# Reshaping a nanobody against a bacterial superoxide dismutase

The target was a bacterial protein annotated as a superoxide dismutase, possibly a single domain of it. The site combined a helix with neighbouring strands and loops.

Target sequence: MKIIAIEKEFKDVDWSNKSDILEQEARHVHGLYISEYLREIYFTEDNNAVLIMECKSLEHAKEILDELPLVKAKLIKFKIMQLNPYSGYKRIIKKDNIQEK

Starting nanobody: QVQLVETGGGLVQPGGSLRLSCAASGFISGKSYIGWARQVPGKGLEWVSYILGDTDAKYQDSVKGRFTISRDNAKSTVYLQMNSLKPEDTAVYYCATANALEIFFGGFSSWGQGTQVTVSS

Computed backbone of the complex, before any changes:
């Protein structure tokens, strides 16, 4: 199951003394990538993470994300949604009159 | 979009001092590191020093005790005080930002145009 997770930072967090937990977060994220639960990671201009994950369910993705150091410390949270594949190619891109049967 | 402008480079004798300044404009996340990277001739780009907030500073081993990073959040300015300069410190110095994952892998989000530091007798 493909899942998108969008980081939301809690309001008024002071990051000025949090380099150790940020390093722990980076190590944990690297571990998720190596274990293949995390497929892609991007950052918005506001430095919010956008994760593309492969998990068994939304509940499984939540369990994985809840183990992140910044989530455990209640400094960030994630909005998670299941992603479905794009199916519009059959309707938009046809060549040589190939017909679906 | 963040913009970073470096000043304070120049020619100095071994054992001398320089102070680099970086004027930052635009939005920088509270989770972002800001600091200094350098391009040494014949080597890749490397982090020298970076800071989270105004007190959480890290340094490359080769500059510890000689270089001090500081940040004036009221002026959106980051400084690198470089003391006891050595010929091997000769490089183009860039002010740069990164998130924690980028720091872990030696990467950057944004950087400036660079300022030349030359340590020669």
């Amino acid at each position: 199951m493909k899942i998108i997770a969008i980081e939301k930072e809690f309001k008024d967090v002071d990051w000025s003394n949090k380099s150790d937990i940020l390093e722990q977060e980076a190590r944990h994220v690297h571990g998720l990538y190596i274990s293949e639960y995390l497929r892609e990671i991007y950052f918005t201009e506001d430095n919010n993470a956008v994760l593309i994950m492969e998990c068994k369910s939304l509940e499984h993705a939540k369990e994985i994300l809840d183990e992140l150091p910044l989530v455990k410390a209640k400094l960030i949270k994630f909005k998670i949604m299941q992603l479905n594949p794009y199916s519009g190619y059959k309707r938009i891109i046809k060549k040589d009159n190939i017909q679906e049967k | 979009q963040v913009q970073l402008v470096e000043t304070g480079g120049g020619l100095v004798q071994p054992g001398g001092s320089l102070r680099l300044s970086c004027a930052a404009s635009g939005f920088i996340s509270g989770k972002s590191y800001i600091g200094w990277a350098r391009q040494v001739p014949g080597k890749g780009l490397e982090w020298v020093s970076y800071i989270l907030g105004d007190t959480d500073a890290k340094y490359q081993d080769s500059v510890k005790g000689r270089f001090t990073i500081s940040r004036d959040n009221a002026k959106s300015t980051v400084y690198l005080q470089m003391n006891s300069l050595k010929p091997e410190d000769t490089a183009v110095y860039y002010c740069a930002t990164a998130n924690a994952l980028e720091i872990f892998f030696g990467g950057f989000s944004s950087w400036g145009q660079g300022t030349q530091v030359t340590v020669s007798s």

Numbering runs sequentially along each chain, not by an antibody scheme. On the target, the helix ran through Ser19, Leu22, Glu23, Ala26 and His30. The strands supplied Glu7, Glu9, Ile41, Phe43 and Asn47, and the loops Trp15 and Asp46.

Every structure and binding effect described here was computed, and none was measured. Each mutant was made from, and compared with, the best design up to that point, called the template.

## 1. Ser32→Leu + Phe104→Trp

Bearing Ser32→Leu + Phe104→Trp, the binder was predicted to bind less strongly. In the template, Ser32 of CDR1 hydrogen-bonded to target Asn47, and Phe104 of CDR3 lay against target Ala26 and Arg27. Both replacements added bulk, but the mutant could not be placed reliably, and their effects could not be separated.

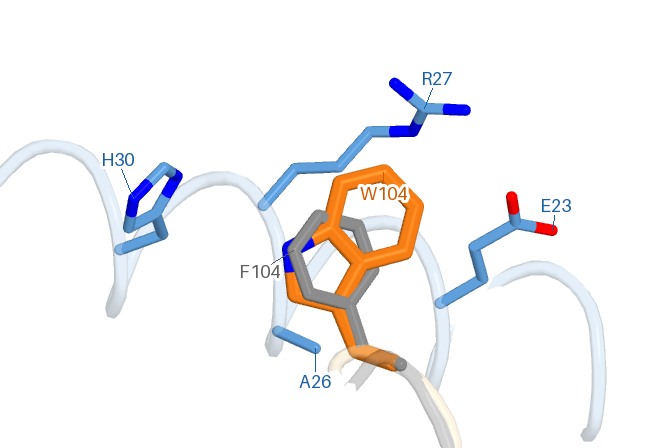
Phe104→Trp near target Glu23, Ala26, Arg27 and His30, with the old side chain gray, the new one orange and target residues blue. Only one of the repeated predictions is pictured each time, with dashes for its possible hydrogen bonds; a bond that most other predictions lack is treated as absent in the text.

## 2. Lys31→Tyr

In the Lys31→Tyr mutant, the modelled association was weaker than in the template. This CDR1 lysine had formed salt bridges with target Glu7 and Glu9 while resting against Trp15. No dependable complex emerged, probably because tyrosine offered those carboxylates no positive charge.

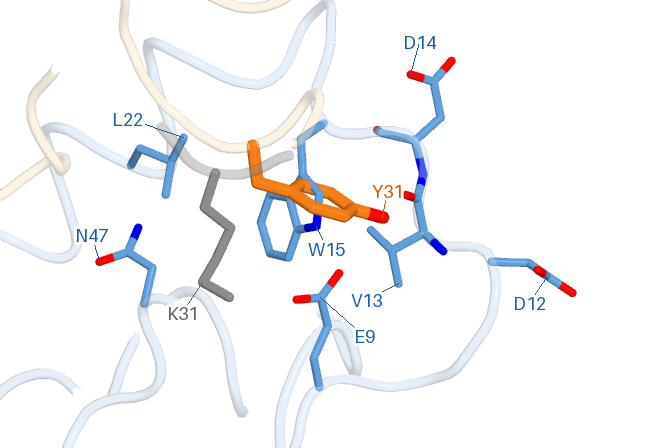
Lys31→Tyr laid onto the template's pose, near target Glu9, Trp15, Leu22 and Asn47.

## 3. Gly30→Trp

Gly30→Trp was predicted to make the nanobody a poorer binder. The CDR1 glycine had only grazed target Trp15, and the mutant's position was uncertain. An indole may have crowded the loop, or the backbone may have needed glycine's flexibility.

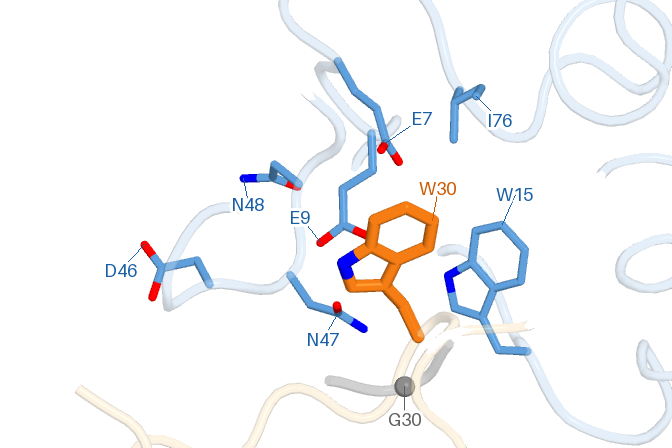
Gly30→Trp near target Glu9, Trp15 and Asn47.

## 4. Ser32→Trp

As I read the prediction, Ser32→Trp was a loss for binding. It removed the hydroxyl that had bonded to target Asn47 and left no trustworthy arrangement to inspect. I suspect the indole was too large for this spot.

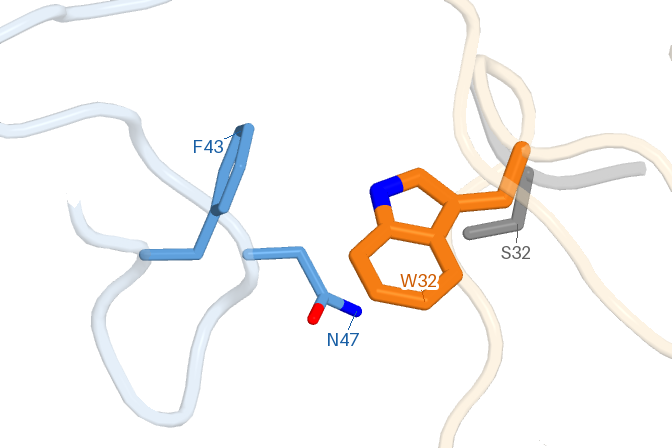
Ser32→Trp beside target Phe43 and Asn47.

## 5. Tyr33→Phe

Computed binding after Tyr33→Phe was better than the template's. In CDR1, the tyrosine had touched target Ser19, whereas phenylalanine reached Leu22 as well. Shedding the hydroxyl presumably suited that nonpolar neighbour. Binder Phe104 also traded target Arg27 for Glu23, and binder Phe105 gained Ala26. This mutant became the template.

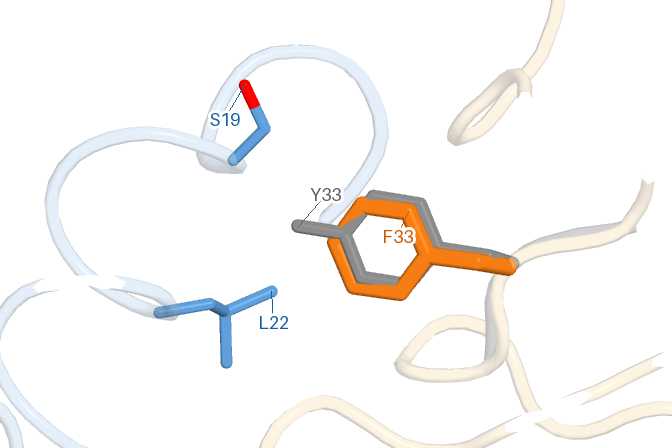
Tyr33→Phe beside target Ser19 and Leu22.

## 6. Leu52→Asp + Asp56→Gly

With Leu52→Asp + Asp56→Gly in CDR2, the binder was expected to hold the target far less strongly. Leu52 had nestled among target Trp15, Ser16, Lys18, Ser19 and Leu22, while Asp56 had hydrogen-bonded to the backbone and side chain of target Ser19. The mutant found no credible fit. Either charging a greasy contact or removing those bonds could have been responsible.

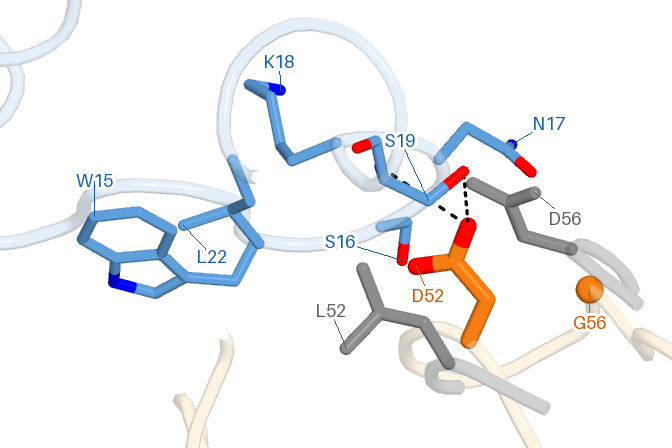
Leu52→Asp + Asp56→Gly near target Trp15, Asn17, Ser19 and Leu22.

## 7. Lys31→Trp + Phe104→Asp

In the Lys31→Trp + Phe104→Asp mutant, the predicted association was much weaker, and the binding geometry was unresolved. Tryptophan could not replace the salt bridges to target Glu7 and Glu9, and aspartate put an acid where the ring had met target Glu23. Both were plausible liabilities.

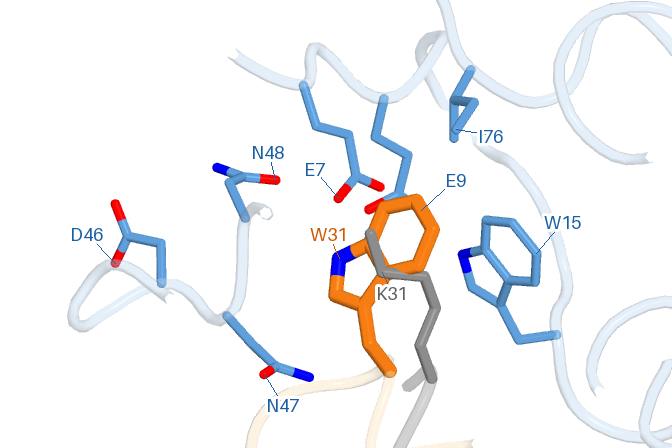
Lys31→Trp laid onto the template's pose, near target Glu7, Glu9 and Trp15.

## 8. Lys31→Arg

Lys31→Arg left the binder about equally potent in the model. Arginine kept the salt bridges to target Glu7 and Glu9 and the contact with Trp15, and added a hydrogen bond to the Asn47 backbone. However, binder Ser32 lost its bond to Asn47, and binder Leu101 left target Ile41. Positive charge seemed to be what mattered here. The template kept lysine.

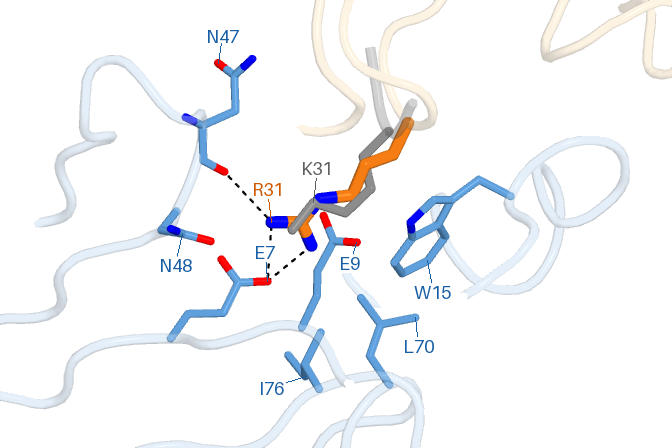
Lys31→Arg near target Glu7, Glu9, Trp15 and Asn47.

## 9. Phe104→Tyr

To my eye, Phe104→Tyr was a large predicted gain. Phenylalanine had touched target Glu23, but tyrosine lay along Ala26, Arg27 and His30 and hydrogen-bonded to the histidine. Binder Tyr50 gained a hydrogen bond to target Glu23, while binder Phe105 lost Ala26. A ring with a polar tip apparently suited this partly polar helix face. The mutant became the template.

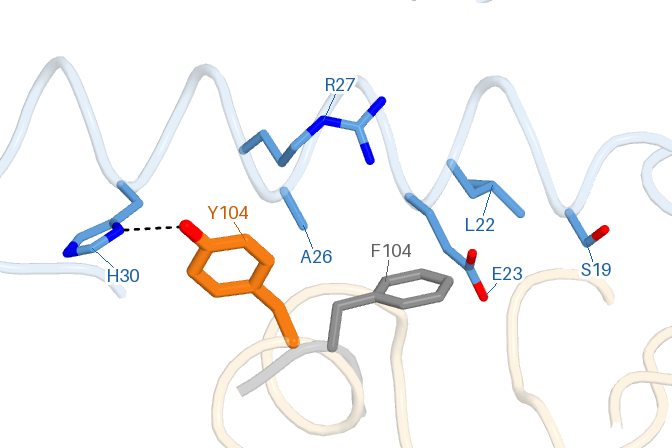
Phe104→Tyr near target Glu23, Ala26, Arg27 and His30.

## 10. Leu101→Gln + Phe105→Tyr

Modelled binding after Leu101→Gln + Phe105→Tyr was far worse than the template's. In CDR3, Leu101 had occupied a hydrophobic patch of target Ala26, Val29, Ile41 and Phe43. Glutamine lost Ile41 and brought an amide into those surroundings. Tyr105 kept phenylalanine's contact with target His30 and added a hydrogen bond. Glutamine looked the likelier culprit, though this pair could not establish that.

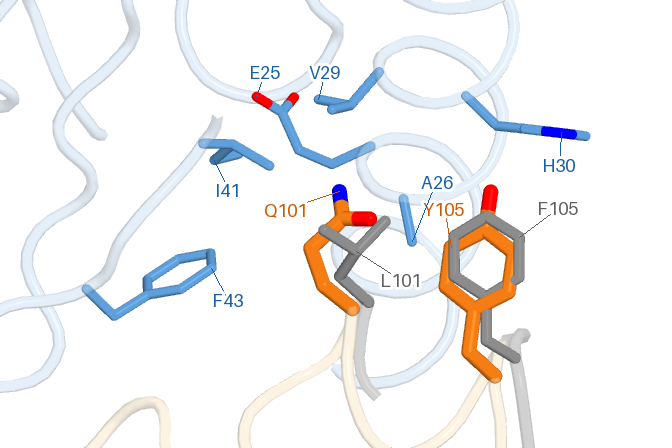
Leu101→Gln + Phe105→Tyr near target Ala26, Val29, His30, Ile41 and Phe43.

## 11. Phe33→Leu

Carrying Phe33→Leu, the binder was predicted to bind far less strongly and had no well-defined placement. The ring had covered target Ser19 and Leu22. Since leucine is also nonpolar, the position probably needed a flat aromatic surface as well as hydrophobicity.

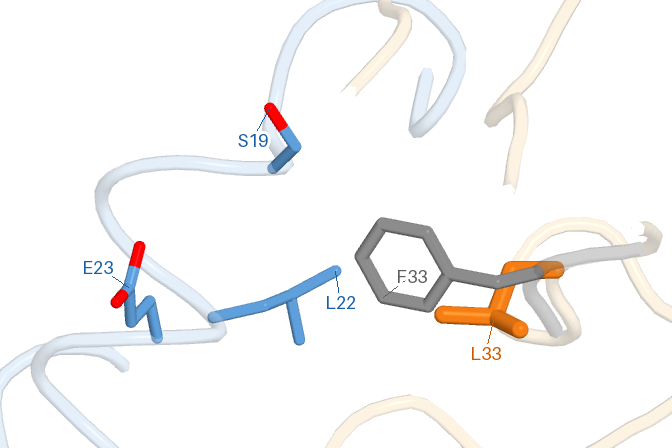
Phe33→Leu near target Ser19, Leu22 and Glu23.

## 12. Ser32→Ile + Ile103→Leu

In the Ser32→Ile + Ile103→Leu mutant, the computed association was stronger than in the template. Ile32 exchanged serine's hydrogen bond to target Asn47 for van der Waals contact, so that bond was apparently dispensable. CDR3 residue 103 only brushed target Glu23, before and after. Binder Lys31 gained target Leu22 but lost a hydrogen bond to Asn48, and binder Ser29 left Asn47. These shifts did not clearly explain the gain, and neither replacement could take the credit alone. Both entered the template.

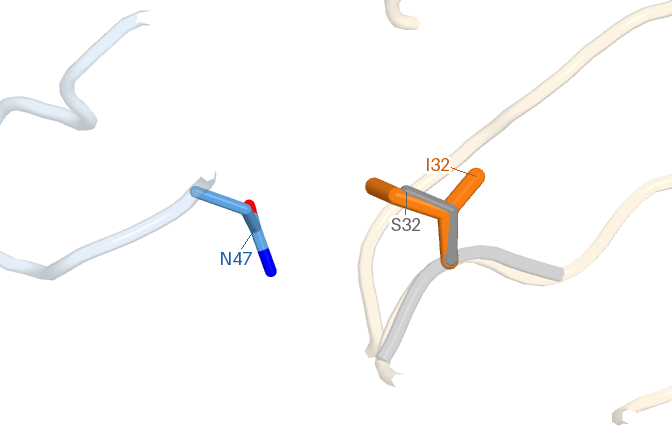
Ser32→Ile beside target Asn47.

## 13. Asn99→Phe + Phe105→Arg

Asn99→Phe + Phe105→Arg rendered the binder far less potent in the prediction. In CDR3, Phe99 touched target Phe43 and Asn47 but could not keep asparagine's hydrogen bond to the latter. Arg105 gave up target His30 and found no lasting partner. Binder Leu101 also lost target Phe43, and binder Tyr104 lost Ala26 and its bond to His30, suggesting that the pair had unsettled the loop.

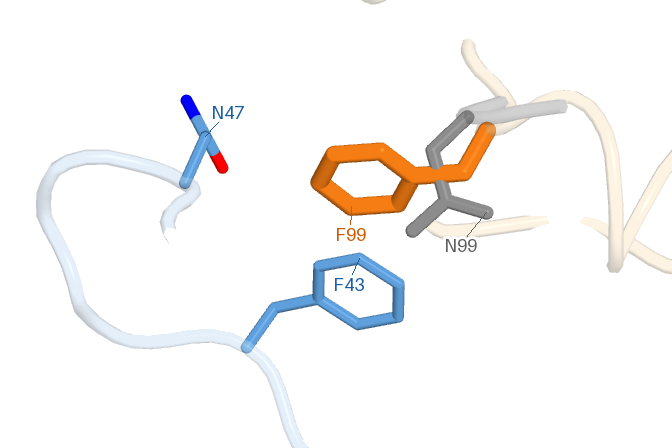
Asn99→Phe beside target Phe43 and Asn47.

## 14. Leu52→Ser

I read Leu52→Ser as a large loss in predicted binding. Leucine had spanned target Lys18, Ser19 and Leu22, whereas serine reached only Ser19. Binder Phe27 lost target Asp46, and binder Asn99 its bond to Asn47. New hydrogen bonds from binder Lys31 to target Asn48 and binder Thr55 to target Asn17 did not compensate. Position 52 appeared to need nonpolar bulk.

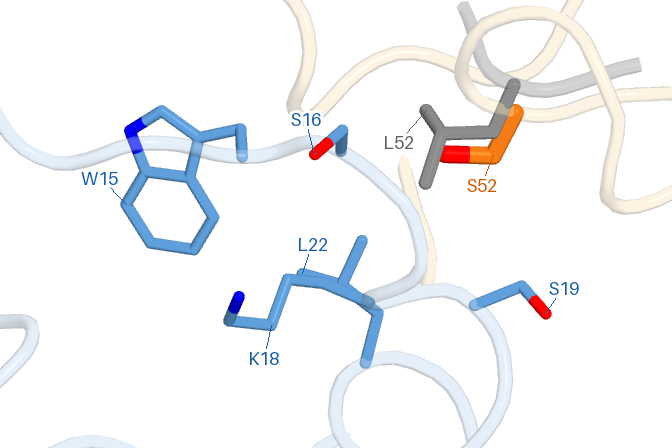
Leu52→Ser near target Lys18, Ser19 and Leu22.

## 15. Leu101→Glu

Expected binding after Leu101→Glu was worse than the template's. Glutamate retained target Ala26 and Phe43 but lost Val29 and Ile41, and binder Phe27 came away from target Asp46. Poorer filling of the hydrophobic patch, together with the cost of desolvating a carboxylate, probably accounted for it.

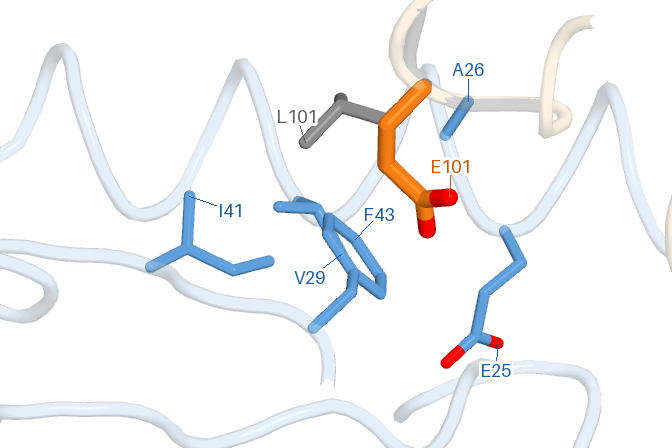
Leu101→Glu near target Ala26, Val29, Ile41 and Phe43.

## 16. Phe105→Tyr

Bearing Phe105→Tyr alone, the binder showed essentially unchanged predicted strength. The ring stayed against target His30 and gained a hydrogen bond to it, but binder Tyr104 lost its own, so the bond merely changed hands. This also pointed to glutamine as the problem in mutant 10, although the template had since changed. Phe105 was retained.

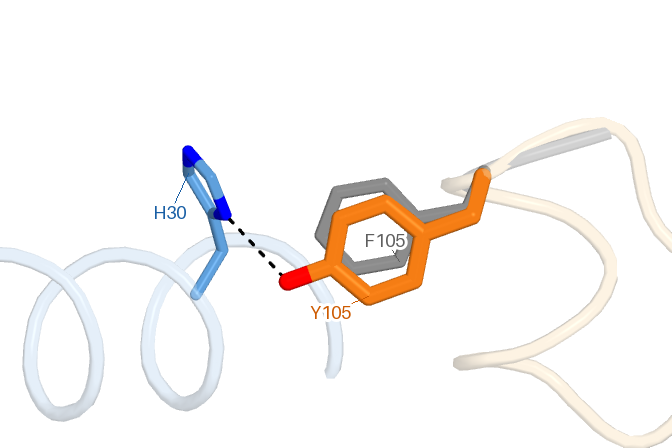
Phe105→Tyr beside target His30.

## 17. Phe27→Asn + Tyr104→Gln

In the Phe27→Asn + Tyr104→Gln mutant, modelled binding was much weaker, with no convincing complex. Binder Phe27 in CDR1 had leaned on target Asp46, and Tyr104 on the target helix. Aromatic surface vanished from both loops at once, so the cost could not be apportioned.

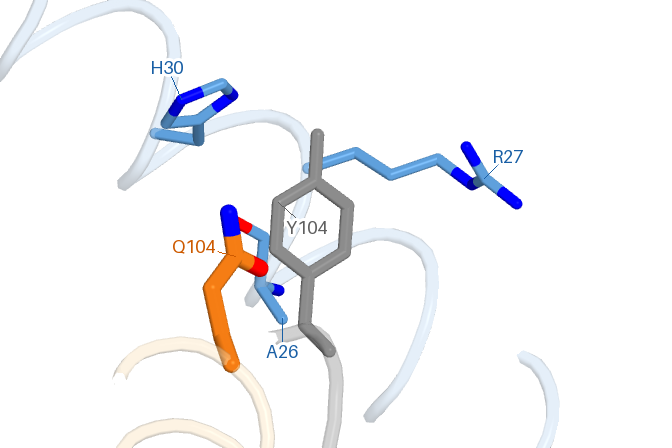
Tyr104→Gln near target Ala26, Arg27 and His30.

## 18. Leu101→Met + Tyr104→Gln

Leu101→Met + Tyr104→Gln was computed to make the binder far less potent. Methionine kept target Ala26, Val29 and Phe43 but missed Ile41. Glutamine still hydrogen-bonded to target His30 and added a bond to the Arg27 backbone, yet no longer lay against the histidine. Polar bonds seemingly could not offset poorer packing, though either replacement might have dominated.

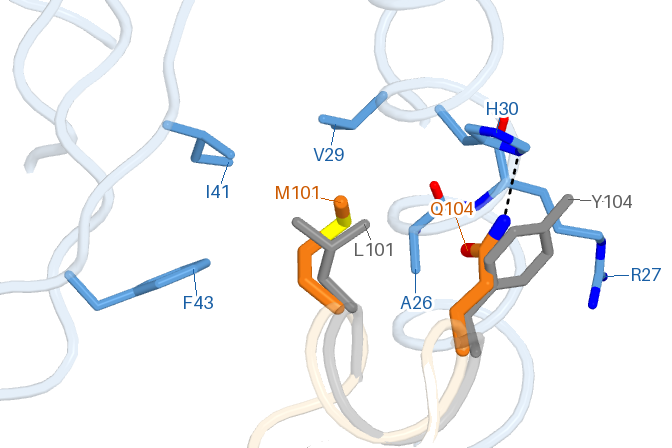
Leu101→Met + Tyr104→Gln near target Ala26, Arg27, His30, Ile41 and Phe43.

## 19. Gly30→Phe + Leu101→Ile

As I see it, Gly30→Phe + Leu101→Ile was a large predicted loss. Unlike glycine, Phe30 pressed against target Glu9 and Trp15, but binder Lys31 lost its packing against Glu9, binder Phe27 left Asp46, and binder Leu52 left Leu22. Isoleucine, like every replacement at 101, missed target Ile41. Crowding in CDR1, altered branching in CDR3, or both could have been the cause.

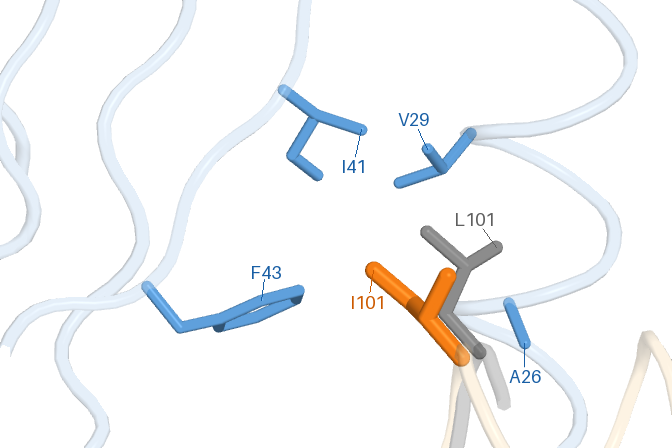
Leu101→Ile near target Ala26, Val29, Ile41 and Phe43.

## The resulting design

The best design overall was mutant 12, carrying Ser32→Ile + Tyr33→Phe + Ile103→Leu + Phe104→Tyr. It was predicted to bind far better than the starting nanobody, with a confidently modelled interface.

Final sequence: QVQLVETGGGLVQPGGSLRLSCAASGFISGKIFIGWARQVPGKGLEWVSYILGDTDAKYQDSVKGRFTISRDNAKSTVYLQMNSLKPEDTAVYYCATANALELYFGGFSSWGQGTQVTVSS

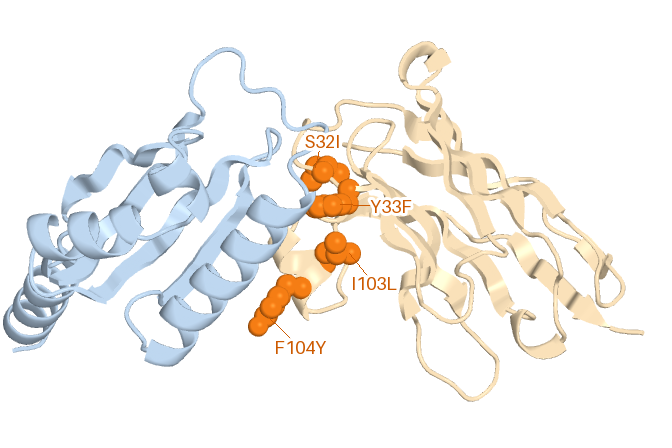
The final complex, with the target pale blue, the binder pale orange and side chains that differ from the start as orange spheres.

## What this target wants

Along the target helix, the predictions favored aromatic rings on the binder: phenylalanine at 33 against Ser19 and Leu22, tyrosine at 104 bonding to His30, and phenylalanine or tyrosine at 105. They favored leucine at binder position 52, beside target Leu22, and at 101, where only leucine reached target Ile41.

The target's Glu7 and Glu9 called for lysine or arginine at binder position 31. Binder Asp56 and Asn99 supplied hydrogen bonds to target Ser19 and Asn47, though neither was tested alone. Ile32 and Leu103 were favored as a pair.

The predictions argued against bulky rings at binder positions 30 to 32, polar or charged side chains at 52 and 101, and removing the ring at 33 or, on the evidence of paired replacements, at 104. Extra hydrogen bonds did not pay when they came with lost packing.